# Nanobody swaps against SufBD protein PH0883

The target is the iron-sulfur cluster assembly SufBD family protein PH0883 from Pyrococcus horikoshii.

Target sequence: MLLNGEDGSMTIKINHVKEYEALVEIYKKEGLDTSLFGNRIAAIIISGDKIIGLNSVPGVKIRGEEVENGVKADIEIADNVKLPFPIHLCTGYLRSEGYQKVIFNIKIGKNSIVKFTSHCIFPYAKDFSHEALTSIKVGENSWVSYEDEHIHGEGVRMISKTEIELNKNARYTGKFSLTKHRAKELKLEMIANLGERSVLELESKVKAVKDDSVEVREVAYLKGAYSRANLKSTVIAFDEARANVVNEAYGFGDYAKGHVECHEIVKGNADVQTVPLLRVKNDKAELTHEASIGRINEAQLMQLMAKGLTDEEATELIIRGLLGEY

Starting nanobody, numbered sequentially rather than by an antibody scheme: EVQLVESGGGLVQPGGSLTLSCAASGFTFSSYALGWYRQAPGKKRELVAGITSGGTTVYMDSVKGRFTISRDNAKNSVYLQMNSLRAEDTAVYYCAAKLFYRGSWDYWGQGTLVTVSS

Structure prediction before any mutation:
């Protein structure tokens, strides 16, 4: 029985209690925030092709539709909404094999401040394909943050495409992270269109190991006057992994300002390619880029190991140093 | 097929010297980093000395100035010269080899016992 929580209560289908509890336990095991399952959190909780939890709160309407091999969800935030808690998007798949497609259509009204916390939870996947299509339209003067952290098994093939539209004075901050679990095959594409005085900040961090194959493409079209974008990609690649990162910025608006930043950390035979593509289409626009490539030094690694660190601990310490993370 | 064989362990008096050798076969020796680990009863295995594929040496603090690691790529061998031995150096000593970029040591020897006692 699916219960709709129009009064802000979390709804759990009786036929899905086992899957819901399994997702909560995975969050606990992985150190994710279990308060996201609380009664005051607007949320959609997906397992496979089923909606196992759905909660709306004042100012936020979430509608979900179960479709072949997945879920389509429409998320609407009204004008003048300032939420004290994040909106929770949980996409689970608890079987070892299969295919899942998820479509999110997100529309934020004017003068609103909201945060999304998104998790894809595929811990047992051995031969699993996941396709995600996300559309985000941010109304005038609104400020959105979107944090996405993934938990994957050893055999995930993921394609994720996100389109972002920023209206006048809108601000969007997006973070994607897949560093603690296997990437295997990952293709990310994010395309943003920036209106007048809008601000985009995107950060992606991916770790590739073994024979992983990673493709990341982040694109900012700075169409409006005084629009600003900062695209930051970090790739950590070990073993024989391959990664290709393309960060694109197009300066159309008067006084548009874009910055593209790529950081690579390589250990071993991994092959990482990062390509900034910057096109200034307006004499008053300014686009810049920064790139760094760090290779883990063999002697430095062994010195730390001789001080009692494991290879993994020494490697982590060096990576934090190269990224400026303490 | 791959072998790391330690030799040279034994009983020695405090202040004495000992040379450990490790003969390698079954892999391209010159491409590997080599290390000497030791494990005393009730203690964790610890890296005593390491030498990179390029010949750079590292040492744990307590053995600096007393121990010297070296390698001979023509003989596929790595050595540990241990001088000014102390009772706390008593342990089983293991030879290990790894390609630098792997997260664990690829190959280990079976160990050779060093006892420092009167």
């Amino acid at each position: 029985m699916l219960l709709n929580g129009e009064d802000g209560s979390m709804t759990i289908k009786i036929n899905h209690v086992k899957e819901y509890e399994a997702l909560v336990e995975i969050y606990k095991k992985e150190g994710l925030d279990t308060s996201l399952f609380g009664n005051r959190i607007a949320a959609i909780i997906i397992s496979g092709d089923k909606i196992i939890g759905l909660n709306s709160v004042p100012g936020v309407k979430i509608r979900g539709e179960e479709v072949e091999n997945g879920v389509k969800a429409d998320i609407e935030i009204a004008d003048n909404v300032k939420l004290p808690f994040p909106i929770h998007l949980c996409t689970g798949y608890l079987r070892s094999e299969g295919y899942q497609k998820v479509i999110f259509n997100i529309k934020i009204g004017k003068n609103s401040i909201v945060k999304f916390t998104s998790h894809c939870i595929f811990p047992y996947a051995k031969d699993f394909s996941h396709e995600a299509l996300t559309s985000i339209k941010v109304g005038e003067n609104s400020w959105v943050s979107y944090e996405d952290e993934h938990i994957h098994g050893e055999g995930v093939r993921m394609i994720s495409k996100t389109e972002i539209e920023l209206n006048k004075n809108a601000r969007y901050t997006g973070k994607f992270s897949l560093t603690k679990h296997r990437a295997k095959e990952l293709k990310l594409e994010m395309i943003a269109n920036l209106g007048e005085r809008s601000v985009l900040e995107l950060e992606s961090k991916v770790k590739a190991v073994k024979d992983d194959s990673v493709e990341v493409r982040e694109v900012a079209y700075l169409k409006g006057a005084y629009s600003r974008a900062n695209l930051k990609s970090t790739v950590i690649a070990f073993d024989e992994a391959r990664a290709n990162v393309v960060n694109e910025a197009y300066g159309f608006g008067d006084y548009a300002k874009g910055h593209v930043e790529c950081h690579e950390i390589v250990k071993g035979n991994a092959d990482v390619q990062t390509v900034p593509l910057l096109r200034v289409k307006n004499d008053k626009a300014e686009l810049t880029h920064e790139a760094s490539i760090g290779r883990i030094n063999e002697a430095q690694l062994m010195q730390l190991m001789a001080k009692g660190l494991t290879d993994e601990e020494a490697t982590e310490l060096i990576i934090r140093g190269l990224l400026g993370e303490y | 097929e791959v072998q790391l064989v330690e030799s040279g362990g034994g009983l020695v008096q405090p202040g004495g010297s000992l040379t450990l050798s490790c003969a390698a076969s079954g892999f391209t020796f010159s491409s590997y980093a080599l290390g000497w680990y030791r494990q005393a009863p009730g203690k964790k295995r610890e890296l005593v000395a390491g030498i990179t594929s390029g010949g750079t040496t590292v040492y744990m603090d307590s053995v600096k100035g007393r121990f010297t690691i070296s390698r001979d790529n023509a003989k596929n061998s790595v050595y540990l010269q241990m001088n000014s031995l102390r009772a706390e150096d008593t342990a089983v000593y293991y030879c290990a080899a790894k390609l630098f970029y792997r997260g664990s040591w690829d190959y280990w020897g079976q160990g050779t016992l060093v006892t420092v006692s009167s």

Every structure and every effect on binding described here is computed, and none is measured.

## CDR2 and the base of CDR3

I51W+V58S leaves predicted binding about the same, so the starting nanobody remains the working design. In CDR2, position 51 only grazes target Met302, whether it holds isoleucine or tryptophan. Binder Val58 rests against target Met302 and Gln303, while the smaller serine keeps only Met302.

Nearby, Met302 trades its contact with binder Ala33 for Leu47 and Thr52. Binder Thr52 leaves target Ala299, Ser53 loses its backbone hydrogen bond to target Glu298, and Lys98 approaches the like charge of target Lys267. These gains and losses may roughly cancel.

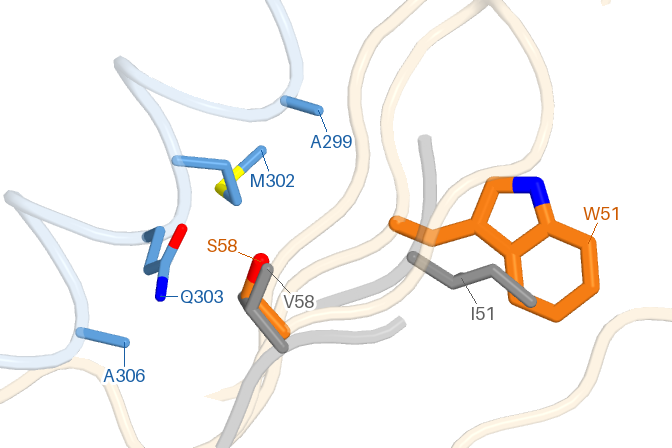
V58S and I51W near target Ala299, Met302, Gln303 and Ala306, with old side chains gray, new ones orange and target residues blue. Dashes in these pictures mark polar contacts in a single prediction; the text follows the consensus of the predictions, so the two can differ.

V58Y+K98Y is computed to be unfavorable and is dropped. In the working design, binder Val58 lies against the target helix bearing Met302 and Gln303, and CDR3 Lys98 forms a salt bridge with target Asp311. The variant cannot be placed reliably, so its contacts are unknown. Losing the charge at 98 or crowding the helix at 58 could each be responsible.

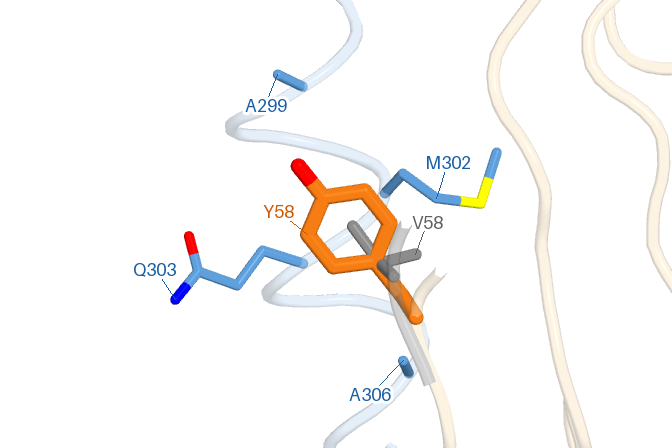
V58Y with target Ala299, Met302, Gln303 and Ala306.

## The middle of CDR3, with CDR2 and the framework

With D61E+F100W, predicted binding is stronger, and both swaps enter the working design. Framework position 61 has no lasting target contact before or after. In CDR3, Phe100 meets only target Glu298, whereas tryptophan also reaches Lys267, Ile296 and Leu301. Binder Tyr101 gains a backbone hydrogen bond to Lys267 as well. The broader ring, covering hydrophobic side chains and the carbon stems of charged ones, is the likely source of the gain, though this variant does not isolate it.

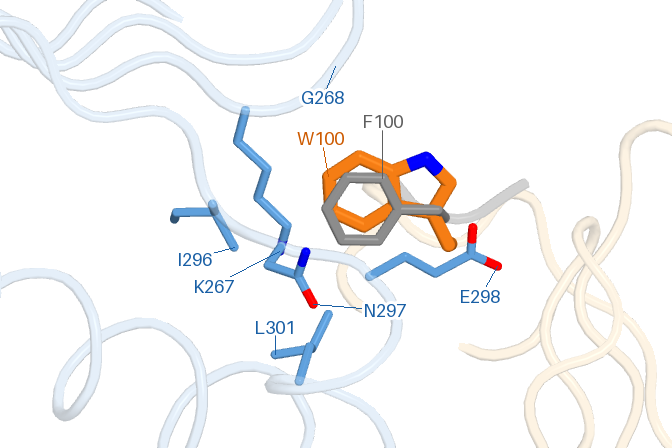
F100W among target Lys267, Ile296, Glu298 and Leu301.

T52L+W100R+Y101I is far less likely to bind, by the model, and is discarded. Beforehand, binder Thr52 touches target Glu298 and Ala299, Trp100 covers the patch around target Ile296, and Tyr101 lies on the target's loop residues Asp239, Lys267 and Gly268. No dependable arrangement emerges afterward. Removing both aromatic rings plausibly costs much of the CDR3 packing, but Leu52 may contribute too.

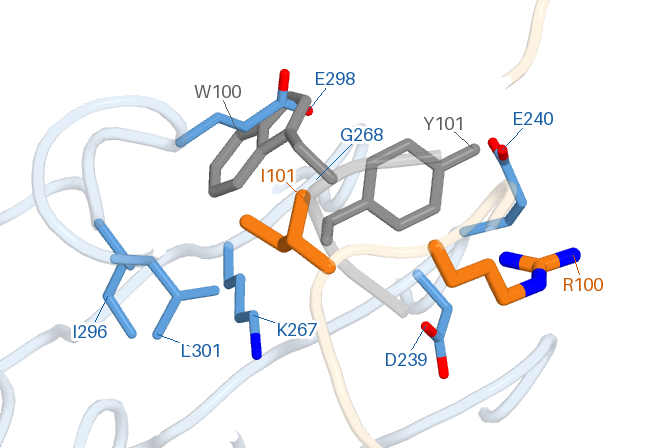
W100R and Y101I with target Asp239, Lys267, Gly268, Ile296, Glu298 and Leu301.

T52Y+S53K+T56V+W100H makes predicted binding much weaker, and the working design stands. These swaps replace Trp100 along with the small polar CDR2 residues that meet the target helix: Thr52 at Glu298 and Ala299, Ser53 hydrogen-bonded to Glu298, and Thr56 at Ala299. The new complex is too uncertain to read. Tyrosine may be too bulky at 52, and histidine offers less hydrophobic surface than tryptophan.

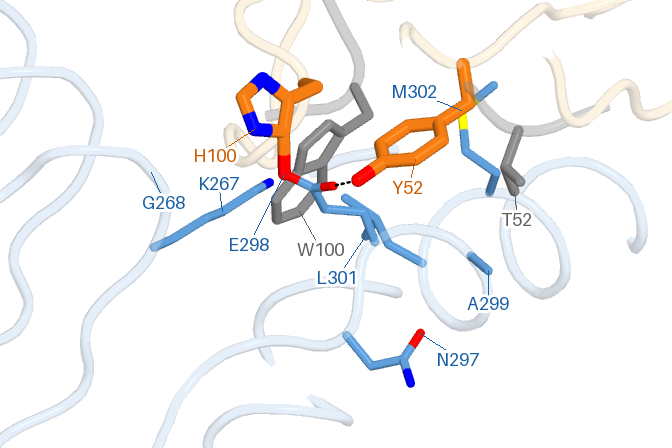
T52Y and W100H with target Lys267, Glu298, Ala299, Leu301 and Met302.

T56R+E61D is predicted to be slightly harmful and is not kept. Binder Arg56 leans on target Ala299 as threonine does, and position 61 stays unengaged with either acid. Binder Tyr59 gains a backbone hydrogen bond to target Gln303, so the contacts do not explain the small loss.

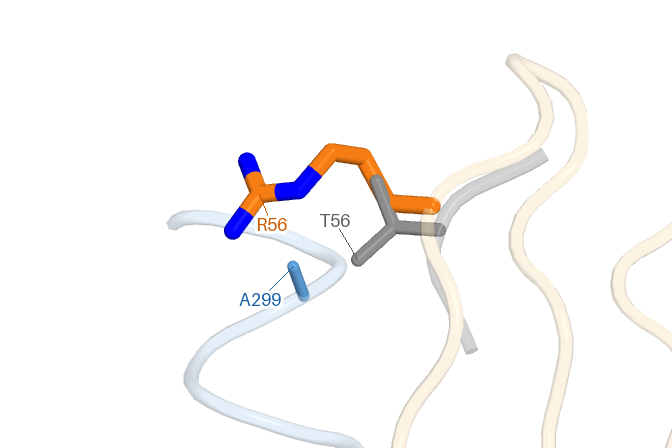
T56R beside target Ala299.

## CDR1 alongside CDR3

A33S+E61D+G103P+S104G is computed to be slightly favorable and becomes the working design. In CDR1, Ser33 keeps alanine's contact with target Met302 and adds a hydrogen bond to Glu298, as a hydroxyl can beside a carboxylate. The restored binder Asp61 now forms a salt bridge with target Lys307, which the same swap does not produce in the previous variant.

In CDR3, Gly103 only brushes target Asp311, whereas proline settles against Glu312. Gly104 makes a backbone hydrogen bond to target Asp311 that serine lacks, while binder Tyr101 loses its own to target Lys267. Every swap adds a contact, and none can take sole credit.

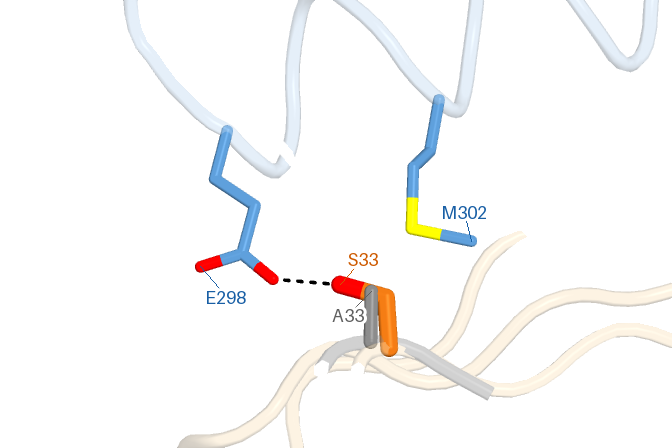
A33S with target Glu298 and Met302.

S33T is predicted to be harmless but brings no gain, so serine stays. Both binder residues hydrogen-bond to target Glu298 and touch Met302. The site appears to have room for the extra methyl group without rewarding it.

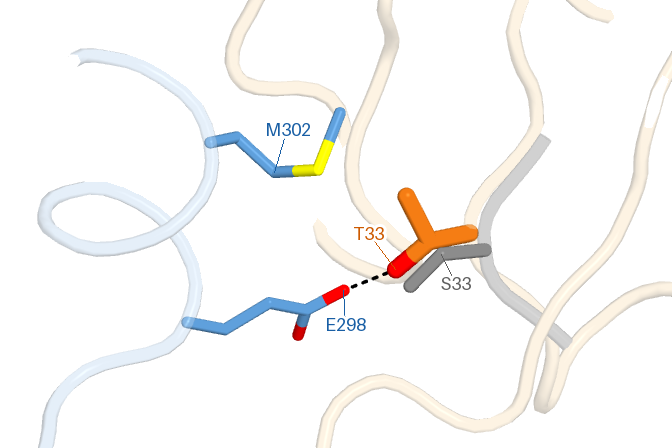
S33T with target Glu298 and Met302.

For S33A+Y101F, predicted binding is weaker, and neither swap is kept. Binder Ala33 still touches target Met302 but gives up the hydrogen bond to Glu298. Binder Phe101 lies on target Lys267 and Gly268 just as tyrosine does. The lost bond at 33 is the visible change, although the missing tyrosine hydroxyl could also matter.

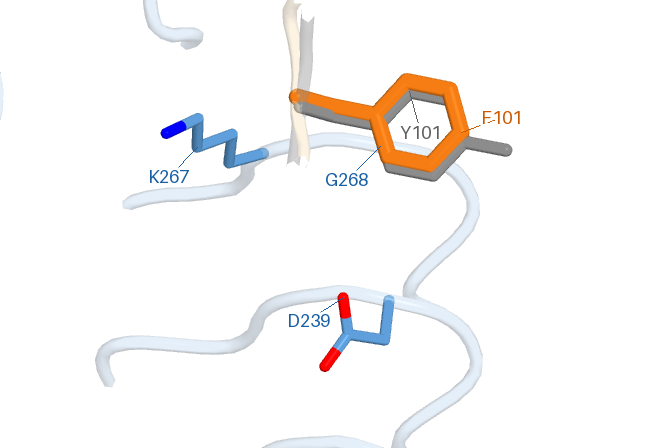
Y101F near target Asp239, Lys267 and Gly268.

S33A+Y101H is computed to be unfavorable and is set aside. The bond from binder position 33 to target Glu298 disappears again. The smaller, more polar His101 also leaves target Gly268 and scarcely reaches Lys267. Because this variant shares S33A with the previous one, the cost of changing the ring remains unresolved.

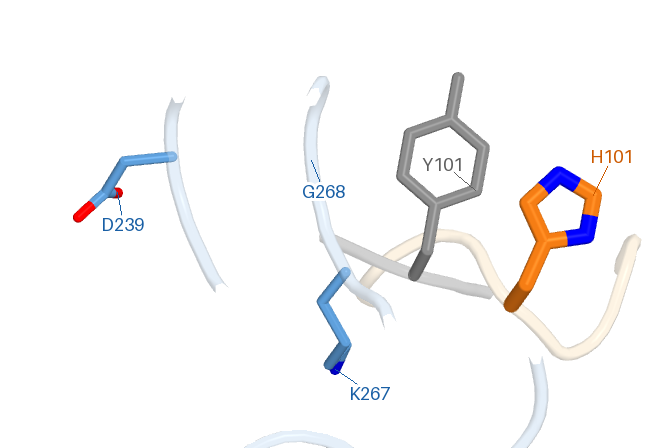
Y101H near target Asp239, Lys267 and Gly268.

## The CDRs and the target's acidic residues

S53R+L99I+G104N is predicted to be helpful, and all three swaps are carried forward. Binder Arg53 keeps serine's backbone hydrogen bond to target Glu298 and replaces the side-chain bond with packing and a salt bridge. A long, positive side chain is a natural partner for this glutamate.

Binder position 99 has no persistent target contact in either form, and Asn104 gives up glycine's bond to target Asp311. Elsewhere, binder Lys98, Trp100 and Tyr101 pick up packing with target Met305, Leu301 and Asp239, respectively. Arg53 is an appealing explanation, but the CDR3 swaps may help indirectly.

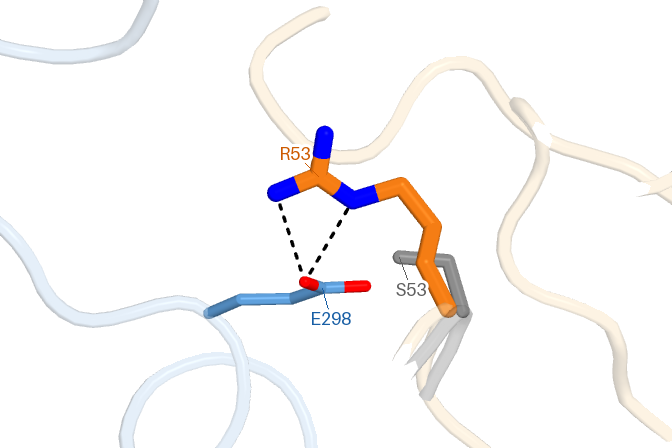
S53R beside target Glu298.

K64E+I99L+N104G is less likely to bind, by the model, and is dropped. Framework position 64 and CDR3 position 99 have no regular partner on the target before or after. Binder Gly104 recovers its backbone bond to target Asp311, yet Trp100 loses target Leu301. Since Arg53 is still present, residues outside the contact surface seem to matter, perhaps by shaping CDR3.

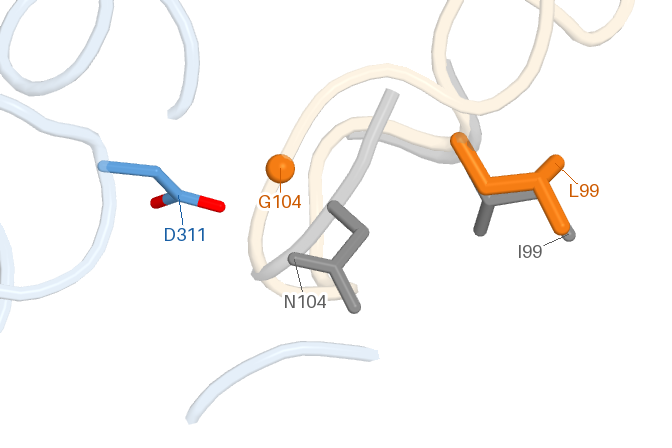
I99L and N104G with target Asp311.

S31K+K64E+I99V is computed to be neutral, leaving the working design unchanged. None of these binder positions holds a target contact with either residue. Glu64 is tolerated here, which suggests that the preceding loss comes from Leu99, Gly104 or both. Valine may substitute for isoleucine because both branch close to the backbone.

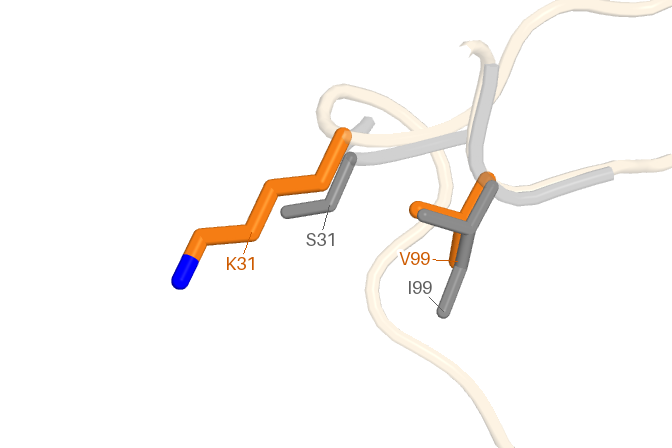
S31K and I99V, with no target residue near enough to draw.

Y101D+P103K weakens predicted binding and is not adopted. In the working design, binder Tyr101 covers target Asp239, Lys267 and Gly268, hydrogen-bonds to Glu240 and has a backbone bond to Lys267. Aspartate retains only the packing against Lys267 and Gly268, and it brings negative charge toward an acidic loop.

Binder Lys103 keeps proline's contact with target Glu312 and adds a salt bridge there, but leaves Asp311. Binder Tyr59 gains a backbone bond to target Gln303, while Lys98 loses target Met305 and Trp100 loses target Lys267. The new polar contacts apparently do not make up for what is lost.

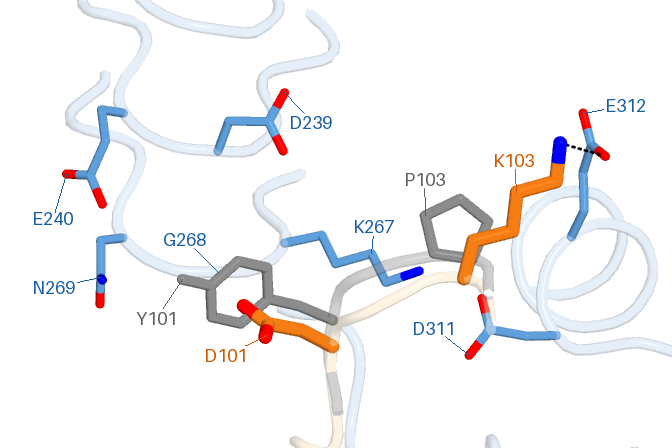
Y101D and P103K with target Asp239, Glu240, Lys267, Gly268, Asp311 and Glu312.

## The whole interface

The best design carries A33S+S53R+L99I+F100W+G103P+S104N. Its predicted binding is far stronger than that of the starting nanobody, with moderate confidence in the modelled interface.

Final sequence: EVQLVESGGGLVQPGGSLTLSCAASGFTFSSYSLGWYRQAPGKKRELVAGITRGGTTVYMDSVKGRFTISRDNAKNSVYLQMNSLRAEDTAVYYCAAKIWYRPNWDYWGQGTLVTVSS

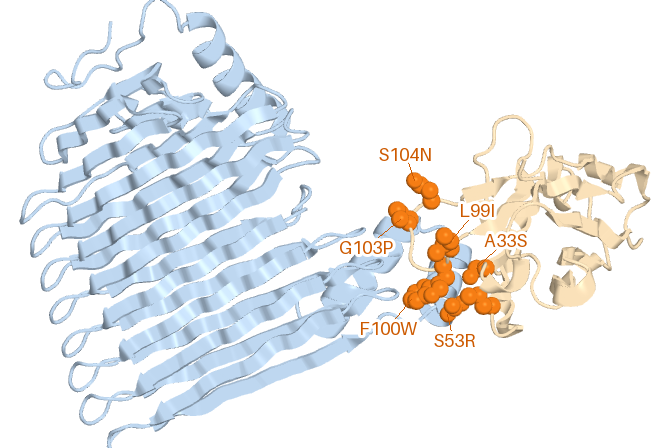
The final complex, with the target pale blue, the binder pale orange and side chains that differ from the start as orange spheres.

The predictions favor a binder that surrounds target Glu298 with a small hydroxyl-bearing residue at 33, arginine at 53 and tryptophan at 100, whose ring also reaches target Ile296 and Leu301. Binder Leu47, Thr52, Thr56, Val58 and Trp105 cover the target helix from Ala299 to Ala306, while Tyr101 spans the neighboring target loops and Pro103 rests on target Asp311 and Glu312. Complementary charges complete the interface, with binder Asp61, Lys98 and Arg102 facing target Lys307, Asp311 and Glu240, respectively. Isoleucine or valine at 99, together with Asn104, may support CDR3 indirectly.

The predictions disfavor variants that replace the rings at 100 and 101, remove the hydroxyl at 33 or the charge at 98, or add bulk at 52 or 58. These warnings come from combined swaps, so each individual effect remains an inference. An added hydrogen bond or salt bridge does not ensure stronger predicted binding, particularly when aromatic packing is lost along the way.